The target was the molybdopterin synthase sulfur carrier subunit from Bacillaceae, with the sequence: MVKILFFAGLAEKTGKREMQIDEGTNWQVGQLRDWLQEQYPQAKSELSHSMIAVNEEYATKDEWINDQDVVAFIPPVSGG

The starting binder was a 122-residue nanobody: QVQLVESGGGLVQAGGSLRLSCAASGLIGRVVFMGWFRQAPGKEREFVAAIWWNGLKTYADSVKGRFTISRDNSKNTQYLQMNSLKPEDTAVYYCAALERLSPDVPRYELYWGQGTQVTVSS

Here is the predicted structure of the unmutated complex.
């Protein structure tokens, strides 16, 4: 399973600070972001502009996601 | 309570330099990253630069080679040296920090400063 953390306005728009999914294992970070944009169309802009960390390290869209990884989305647009 | 206080903004001519500071207080857990975001009038806030817990420094493409981020761990303060400034760098600059609240579980809080204005005139 992969754990996803939503910060700032992403937490507000998705209605949650975290979620766990069975999907995302053996995806690249960019694939996970695209999948989240389909699940949460209202957060599409914030997701596309988020800085992304995997296990507390900066991640590019090409980074691979493993089982038990923690993926954080840190949007530049503050919700409050 | 955590506070991030920016300073060092101001008016500068194109080609000039400014050094921004962000002083953090109240952080008790591990700091995952500290960094800068900016928001120009009528635009979305965008990432500028960050320094990560492992020492990695990351920069937006638009500022690479002109901006340098650094940190003084003894003061919980980070700095953004901005050189070769352009009018397009005009924005409110916000300090941000991500804190890990517990060593045992992945619990985090993201903090923002109030912002400091940087204005670059032609």
């Amino acid at each position: 399973m992969v754990k996803i953390l939503f910060f700032a306005g992403l937490a507000e728009k998705t209605g949650k600070r975290e979620m766990q999914i069975d999907e995302g294992t053996n995806w690249q970070v960019g694939q996970l972001r695209d999948w989240l944009q389909e699940q949460y169309p209202q957060a599409k802009s914030e997701l596309s502009h988020s800085m992304i960390a995997v296990n507390e390290e900066y991640a590019t869209k090409d980074e691979w996601i493993n089982d038990q990884d923690v993926v954080a989305f840190i949007p530049p647009v503050s919700g409050g | 309570q955590v506070q991030l206080v920016e300073s060092g903004g101001g008016l500068v001519q194109a080609g000039g330099s400014l050094r921004l500071s962000c002083a953090a207080s109240g952080l008790i857990g591990r700091v995952v990253f500290m960094g800068w975001f900016r928001q120009a009038p009528g635009k979305e806030r965008e990432f500028v630069a960050a320094i990560w817990w492992n020492g990695l420094k990351t920069y937006a493409d638009s500022v690479k080679g002109r901006f340098t981020i650094s940190r003084d761990n003894s003061k919980n303060t980070q700095y953004l040296q901005m050189n070769s400034l352009k009018p397009e760098d005009t924005a409110v600059y916000y300090c941000a920090a991500l804190e890990r609240l517990s060593p045992d579980v992945p619990r985090y809080e993201l903090y923002w400063g109030q912002g400091t204005q940087v204005t670059v005139s032609s």

The site comprised the target's largely nonpolar strand residues L5, F7, M51, A53, V70, A72 and I74, together with K3 and the loop residues R17, E56 to Y58 and P75 to V77 (both chains are numbered sequentially). The binder's CDR3 covered target F7, CDR2 lay against target E56 to Y58, and binder R30 and R100 formed salt bridges with target E56. All structures and binding changes came from computational prediction rather than measurement. Each design was made from, and compared with, the best design so far, and replacements were carried forward only where stated.

The design combining V32P, L56N and L110V showed a large loss in predicted affinity. Binder V32 had rested on target E56 and L110 on target F7 and I74, while L56 grazed target Y58. The new binder could not be placed reliably, and the loss could not be assigned to any one replacement.

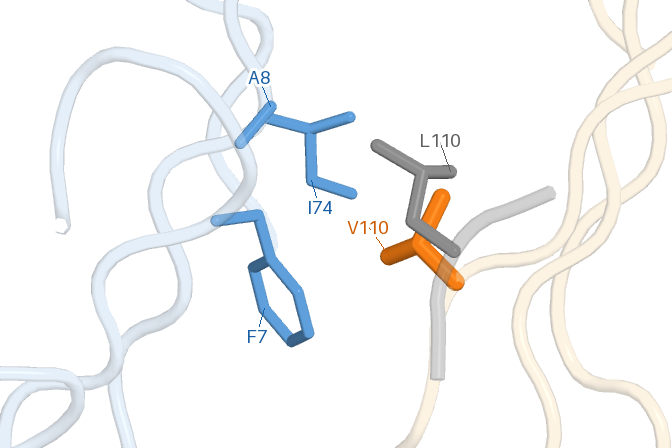
L110V is shown near target F7, A8 and I74, with the old side chain gray, the new one orange and target residues blue. Each close-up shows one of several predicted models, with close polar atoms joined by dashes; the text goes by what most predictions agree on, which may be fewer bonds.

With F33I, the binder was predicted to bind about as strongly as the starting design. In CDR1, isoleucine kept the contact with target M51 but no longer reached I74, suggesting that a smaller, branched hydrophobe could suffice. F33 was retained.

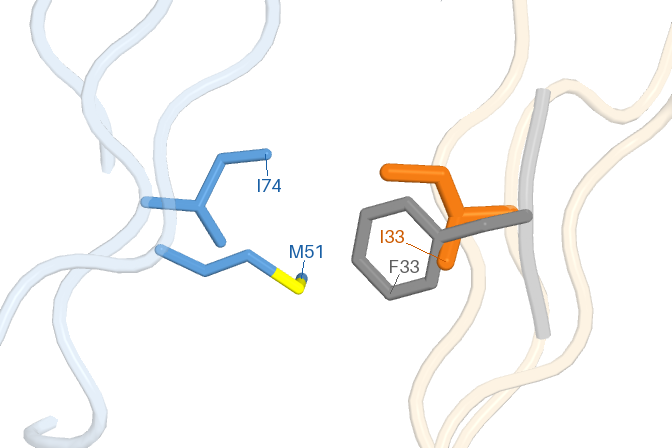
F33I is shown beside target M51 and I74.

Once W52H was made, binding was expected to be far poorer. The CDR2 tryptophan had spanned target M51, A53 and E56 to Y58, whereas histidine yielded no dependable complex. Its smaller, more polar ring probably covered this partly nonpolar surface poorly.

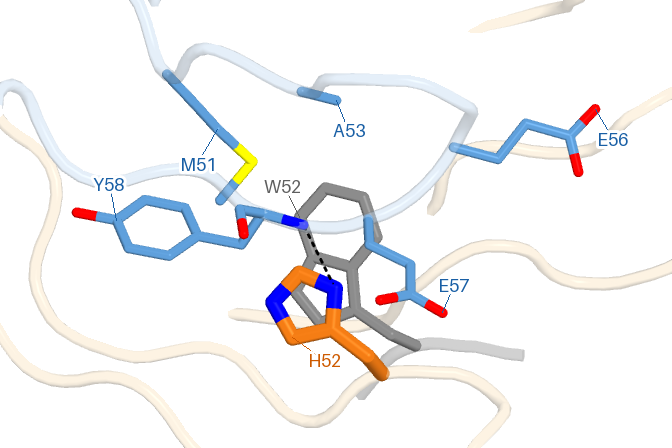
W52H is shown among target M51, A53, E56, E57 and Y58.

For V32H with E109Y, predicted affinity was sharply down. Binder V32 had touched target E56, and E109 had formed a salt bridge with target R17. Tyrosine could not supply that charge, but the binding orientation became uncertain, and histidine may also have contributed.

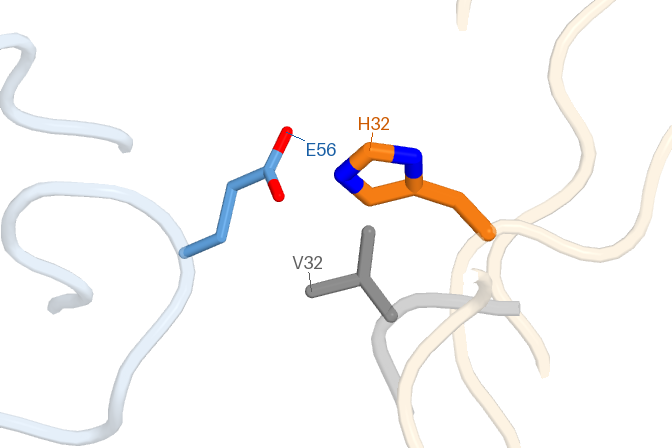
V32H is shown next to target E56.

Under W52F and T58V, predicted affinity went up, and both were carried forward. Binder F52 kept target M51, E57 and Y58 while giving up A53 and E56, and V58 lay against target Y58 as threonine had. Both replacements removed a polar group from CDR2, which may have suited the methionine and tyrosine opposite, although neither was tested alone.

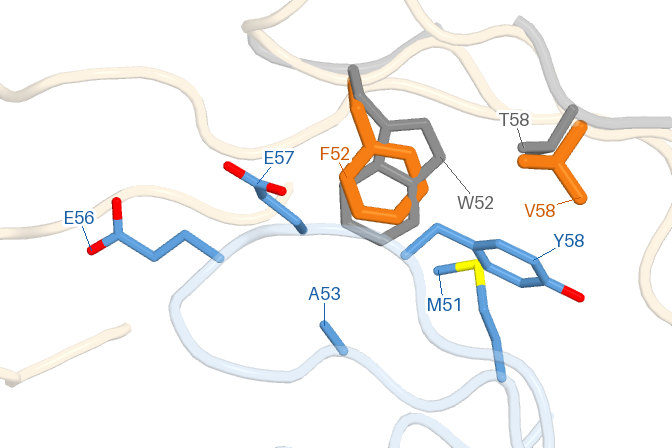
W52F and T58V are shown with target M51, A53, E56, E57 and Y58.

The design carrying W53S and E109W suffered a large loss in computed affinity. Binder W53 had lain against target E56 and E57 and hydrogen-bonded to the E56 backbone. Its ring disappeared along with the charge that paired with target R17, and no reliable complex remained to separate these effects.

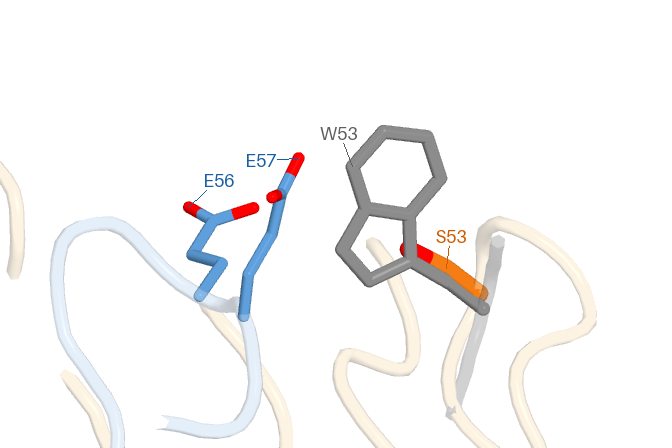
W53S is shown beside target E56 and E57.

A binder bearing L56I and L98N was predicted to bind far more weakly than the best design so far. L56 had contacted target Y58, and L98 in CDR3 had contacted target F7. The new contacts were unresolved, but a polar amide was plausibly a poor partner for the F7 ring.

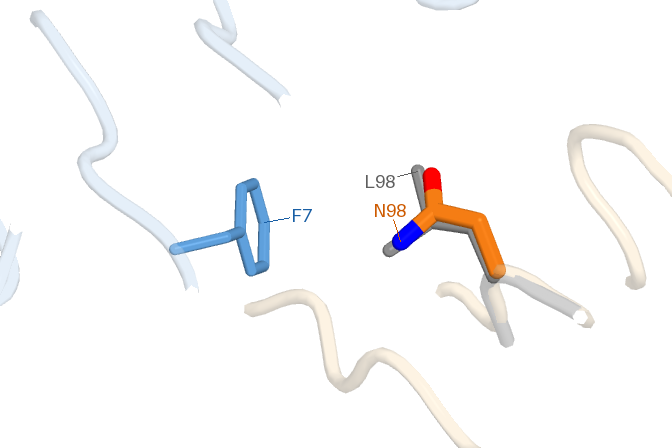
L98N is shown near target F7, with the variant laid onto the earlier design's pose.

With R30N, F33D and L56P in place, much poorer binding was expected. These replacements removed a positive charge from beside target E56, introduced a carboxylate where the binder had met target M51 and I74, and put proline in CDR2 opposite target Y58. Any of these could have accounted for the absence of a well-defined complex.

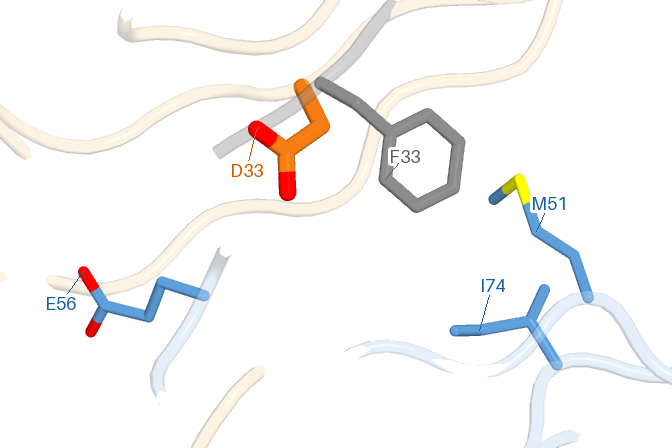
F33D is shown near target M51, E56 and I74, superimposed on the earlier design's pose.

For Y108A, modelled affinity fell steeply. The CDR3 tyrosine had rested against target L5, F7 and E56 and hydrogen-bonded to E56, whereas alanine reached only F7. Tyrosine appeared to suit this boundary by offering a ring to the nonpolar strand surface and a hydroxyl to the acidic loop.

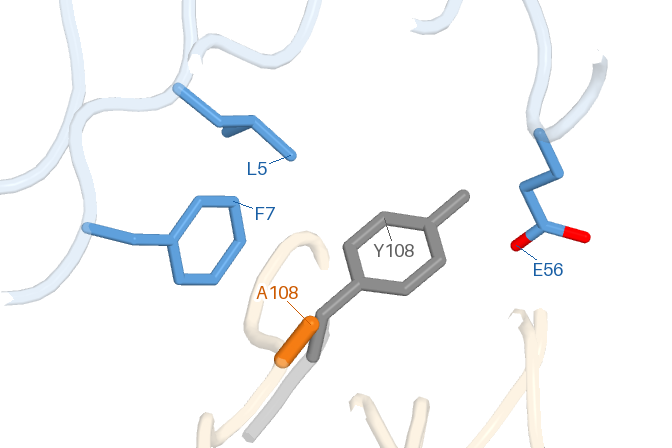
Y108A is shown with target L5, F7 and E56.

Under W53R, R100H and Y108N, predicted affinity went far down. Each original residue had made a hydrogen bond or salt bridge to target E56. The binder could no longer be positioned with confidence, consistent with disruption of that polar network.

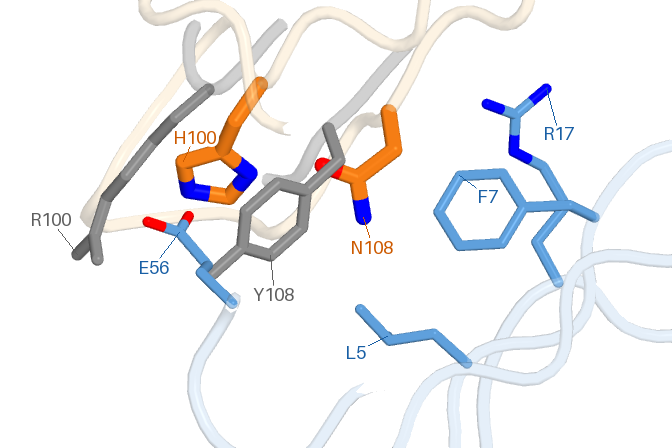
Y108N and R100H are shown among target L5, F7, R17 and E56.

The combination of R30K, F52L and L98K gave a large predicted loss in affinity. Lysine preserved the charge that had faced target E56, but F52L removed the ring against target M51, E57 and Y58, and L98K put a charge where leucine had met target F7. The latter two seemed likelier causes, though no trustworthy structure emerged to confirm this.

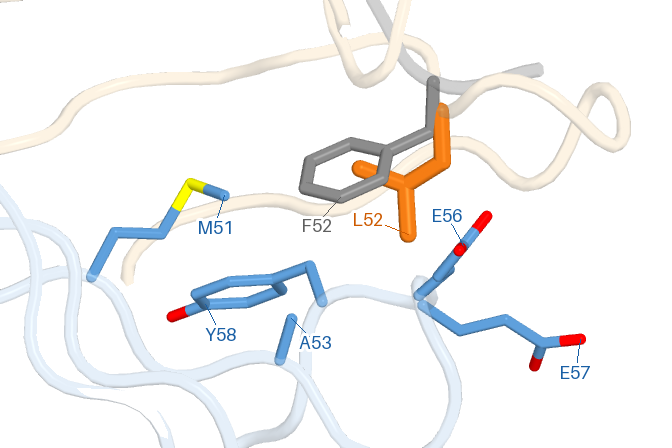
F52L is shown with target M51, A53, E56, E57 and Y58.

With R100N, P106W and Y108L, the binder was predicted to bind more weakly than the best design so far. Binder N100 made a hydrogen bond to target E56 in place of the salt bridge, and L108 kept target L5 and F7 but lost E56. Binder W106 reached target N55, E56 and V70, where proline had only brushed K3 and V70. The added packing apparently did not offset the diminished polar interactions.

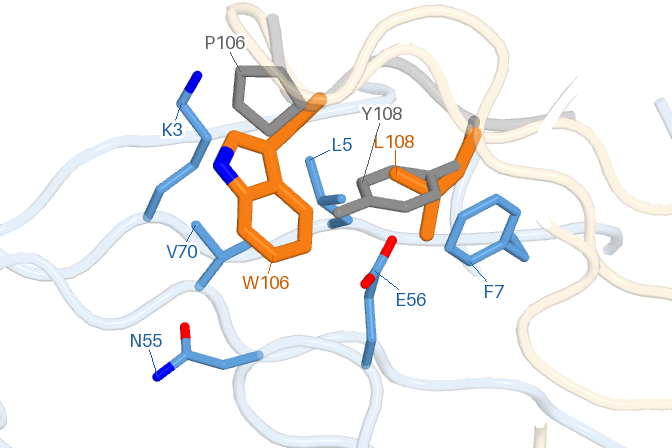
Y108L and P106W are shown among target K3, L5, F7, N55, E56 and V70.

When F33M and P106M were made, poorer binding was expected. Binder M33 kept target M51 but lost I74, and M106 settled on target V70. Elsewhere, binder A50 gained contact with target M51, and Y108 a backbone hydrogen bond to target R17. Since F33I had lost I74 without evident cost, these contacts did not explain the decline.

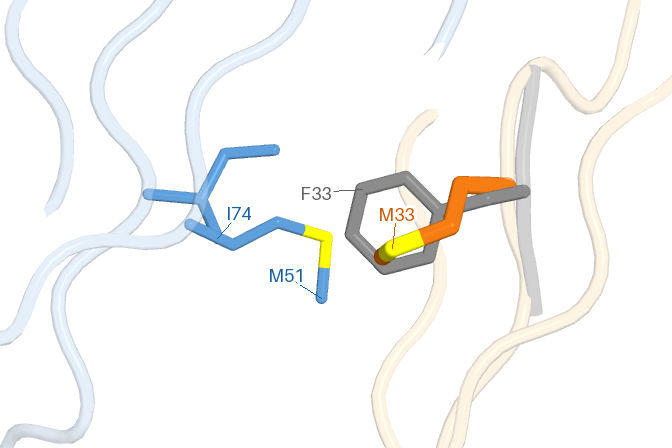
F33M is shown beside target M51 and I74.

For W53V, predicted affinity was down. Valine made no persistent contact, forfeiting the tryptophan's packing against target E56 and E57 and its hydrogen bond to the E56 backbone, although binder P106 gained contact with target K3. A short aliphatic side chain presumably could not reach the loop.

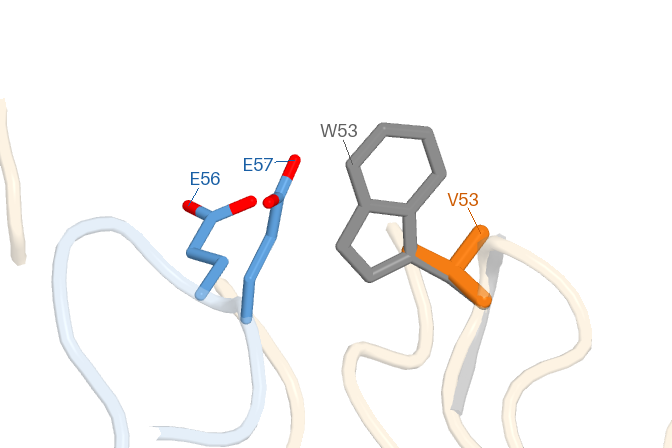
W53V is shown near target E56 and E57.

Under N54Y, predicted affinity rose, and the replacement was carried forward. Asparagine had only skimmed target E57, whereas tyrosine lay against it and hydrogen-bonded to the backbone of target Y58. Binder P106 gained target K3, while W53 lost its packing on target E56 and W112 its contact with target S78. The longer side chain probably anchored CDR2 more fully along the loop.

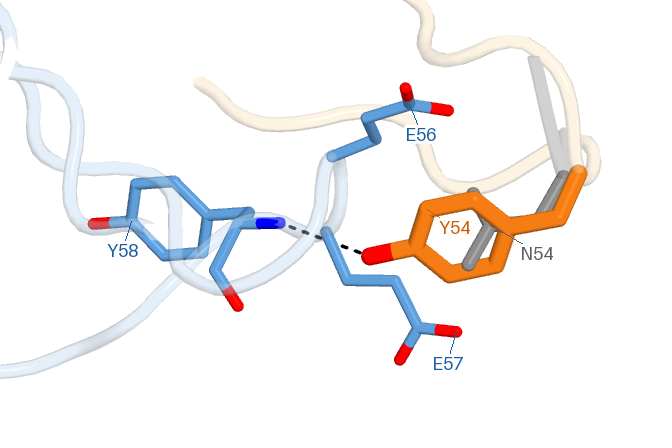
N54Y is shown with target E56, E57 and Y58.

The design with A50P and L110F showed essentially no change in predicted affinity and was not kept. Binder P50 made firmer contact with target M51, and F110 met target F7 and I74 as leucine had. In the framework, binder E44 gained a hydrogen bond to target H49 and F47 reached target I74 and P75, while P106 in CDR3 left target K3. Additional contacts thus did not ensure a better prediction.

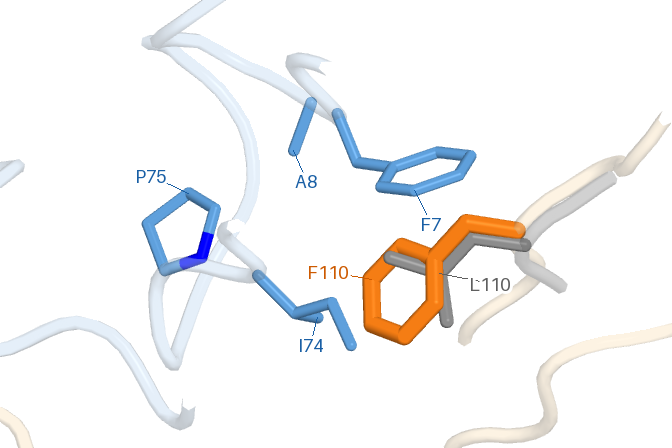
L110F is shown among target F7, A8, I74 and P75.

A binder carrying Y54R and L98R was predicted to bind much more weakly than the best design so far. Arginines replaced both the tyrosine against target E57 and Y58 and the leucine against target F7, leaving no convincing binding mode. Any attraction to the acidic loop apparently failed to compensate.

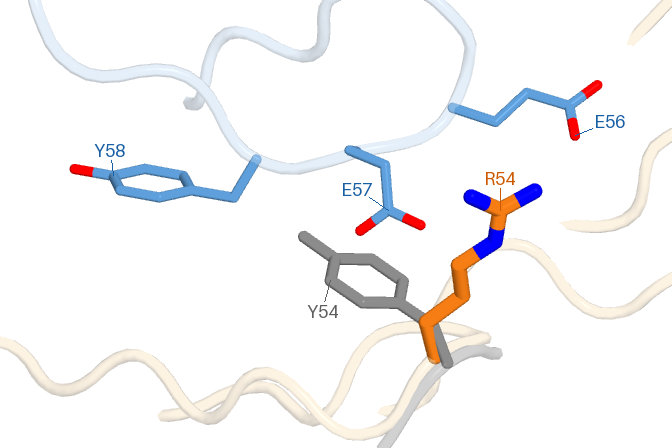
Y54R is shown beside target E56, E57 and Y58.

With L56I and L98S, binding was expected to be far poorer. The leucines had contacted target Y58 and F7, respectively, and their replacements could not be located reliably. A polar residue opposite F7 was again suspect, but L56I had also accompanied L98N and could not be excluded.

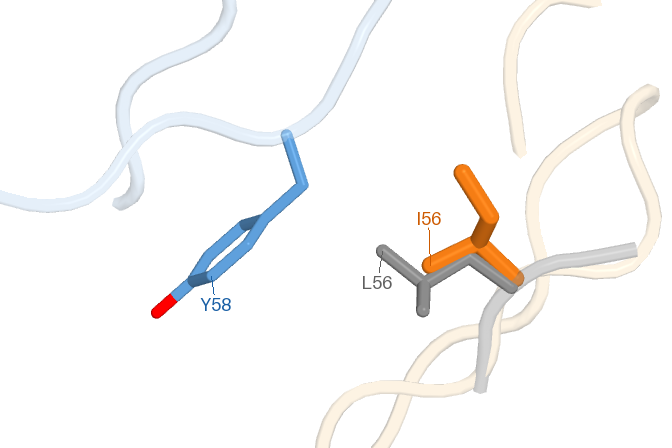
L56I is shown near target Y58, with the variant overlaid on the earlier design's pose.

For I28E, K57A and L98F, predicted affinity was up, and all three were kept. Binder positions 28 and 57 had no lasting target contact before or after, F98 lay against target F7 as leucine had, and P106 lost target K3. Packing between the two aromatic rings was a plausible source of the gain, but it was not isolated.

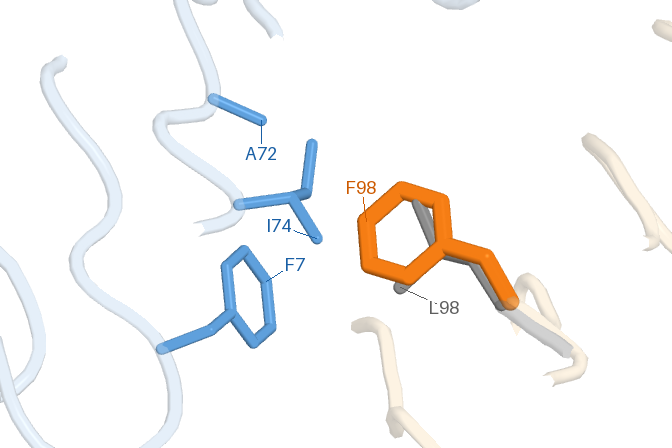
L98F is shown with target F7, A72 and I74.

The best design overall carried I28E, W52F, N54Y, K57A, T58V and L98F, had a confidently modelled interface, and was predicted to bind far better than the start. Its sequence was: QVQLVESGGGLVQAGGSLRLSCAASGLEGRVVFMGWFRQAPGKEREFVAAIFWYGLAVYADSVKGRFTISRDNSKNTQYLQMNSLKPEDTAVYYCAAFERLSPDVPRYELYWGQGTQVTVSS

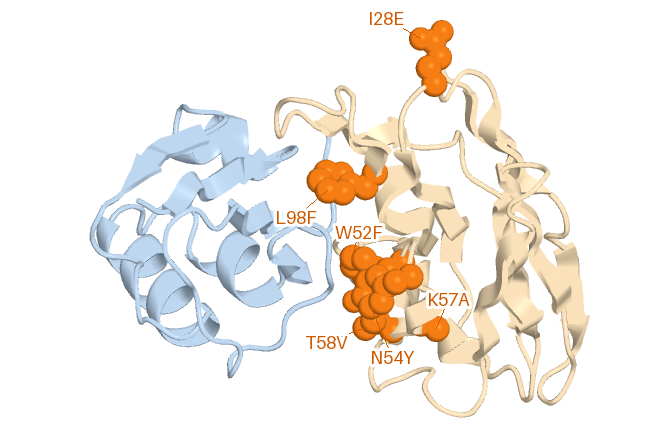
The final complex is shown with the target pale blue, the binder pale orange and the side chains that differ from the start as orange spheres.

Taken together, the predictions favored nonpolar cover for the target's strands and specific polar partners for its loops. Target L5, F7 and I74 were covered by binder F98, Y108 and L110, and target M51 by F33, F47 and F52, with isoleucine tolerated at 33. Target E56 was held by salt bridges from R30 and R100 and hydrogen bonds from Y108 and W53, while binder E109 paired with target R17. Along target E57 and Y58, the favored binder had tyrosine at 54 and hydrophobic side chains at 56 and 58. Single replacements argued against histidine at binder position 52 and against shrinking the aromatics at 53 and 108. Combined replacements argued, less directly, against polar or charged residues at 98, an acid at 33, and removal of the salt bridges to target E56 and R17.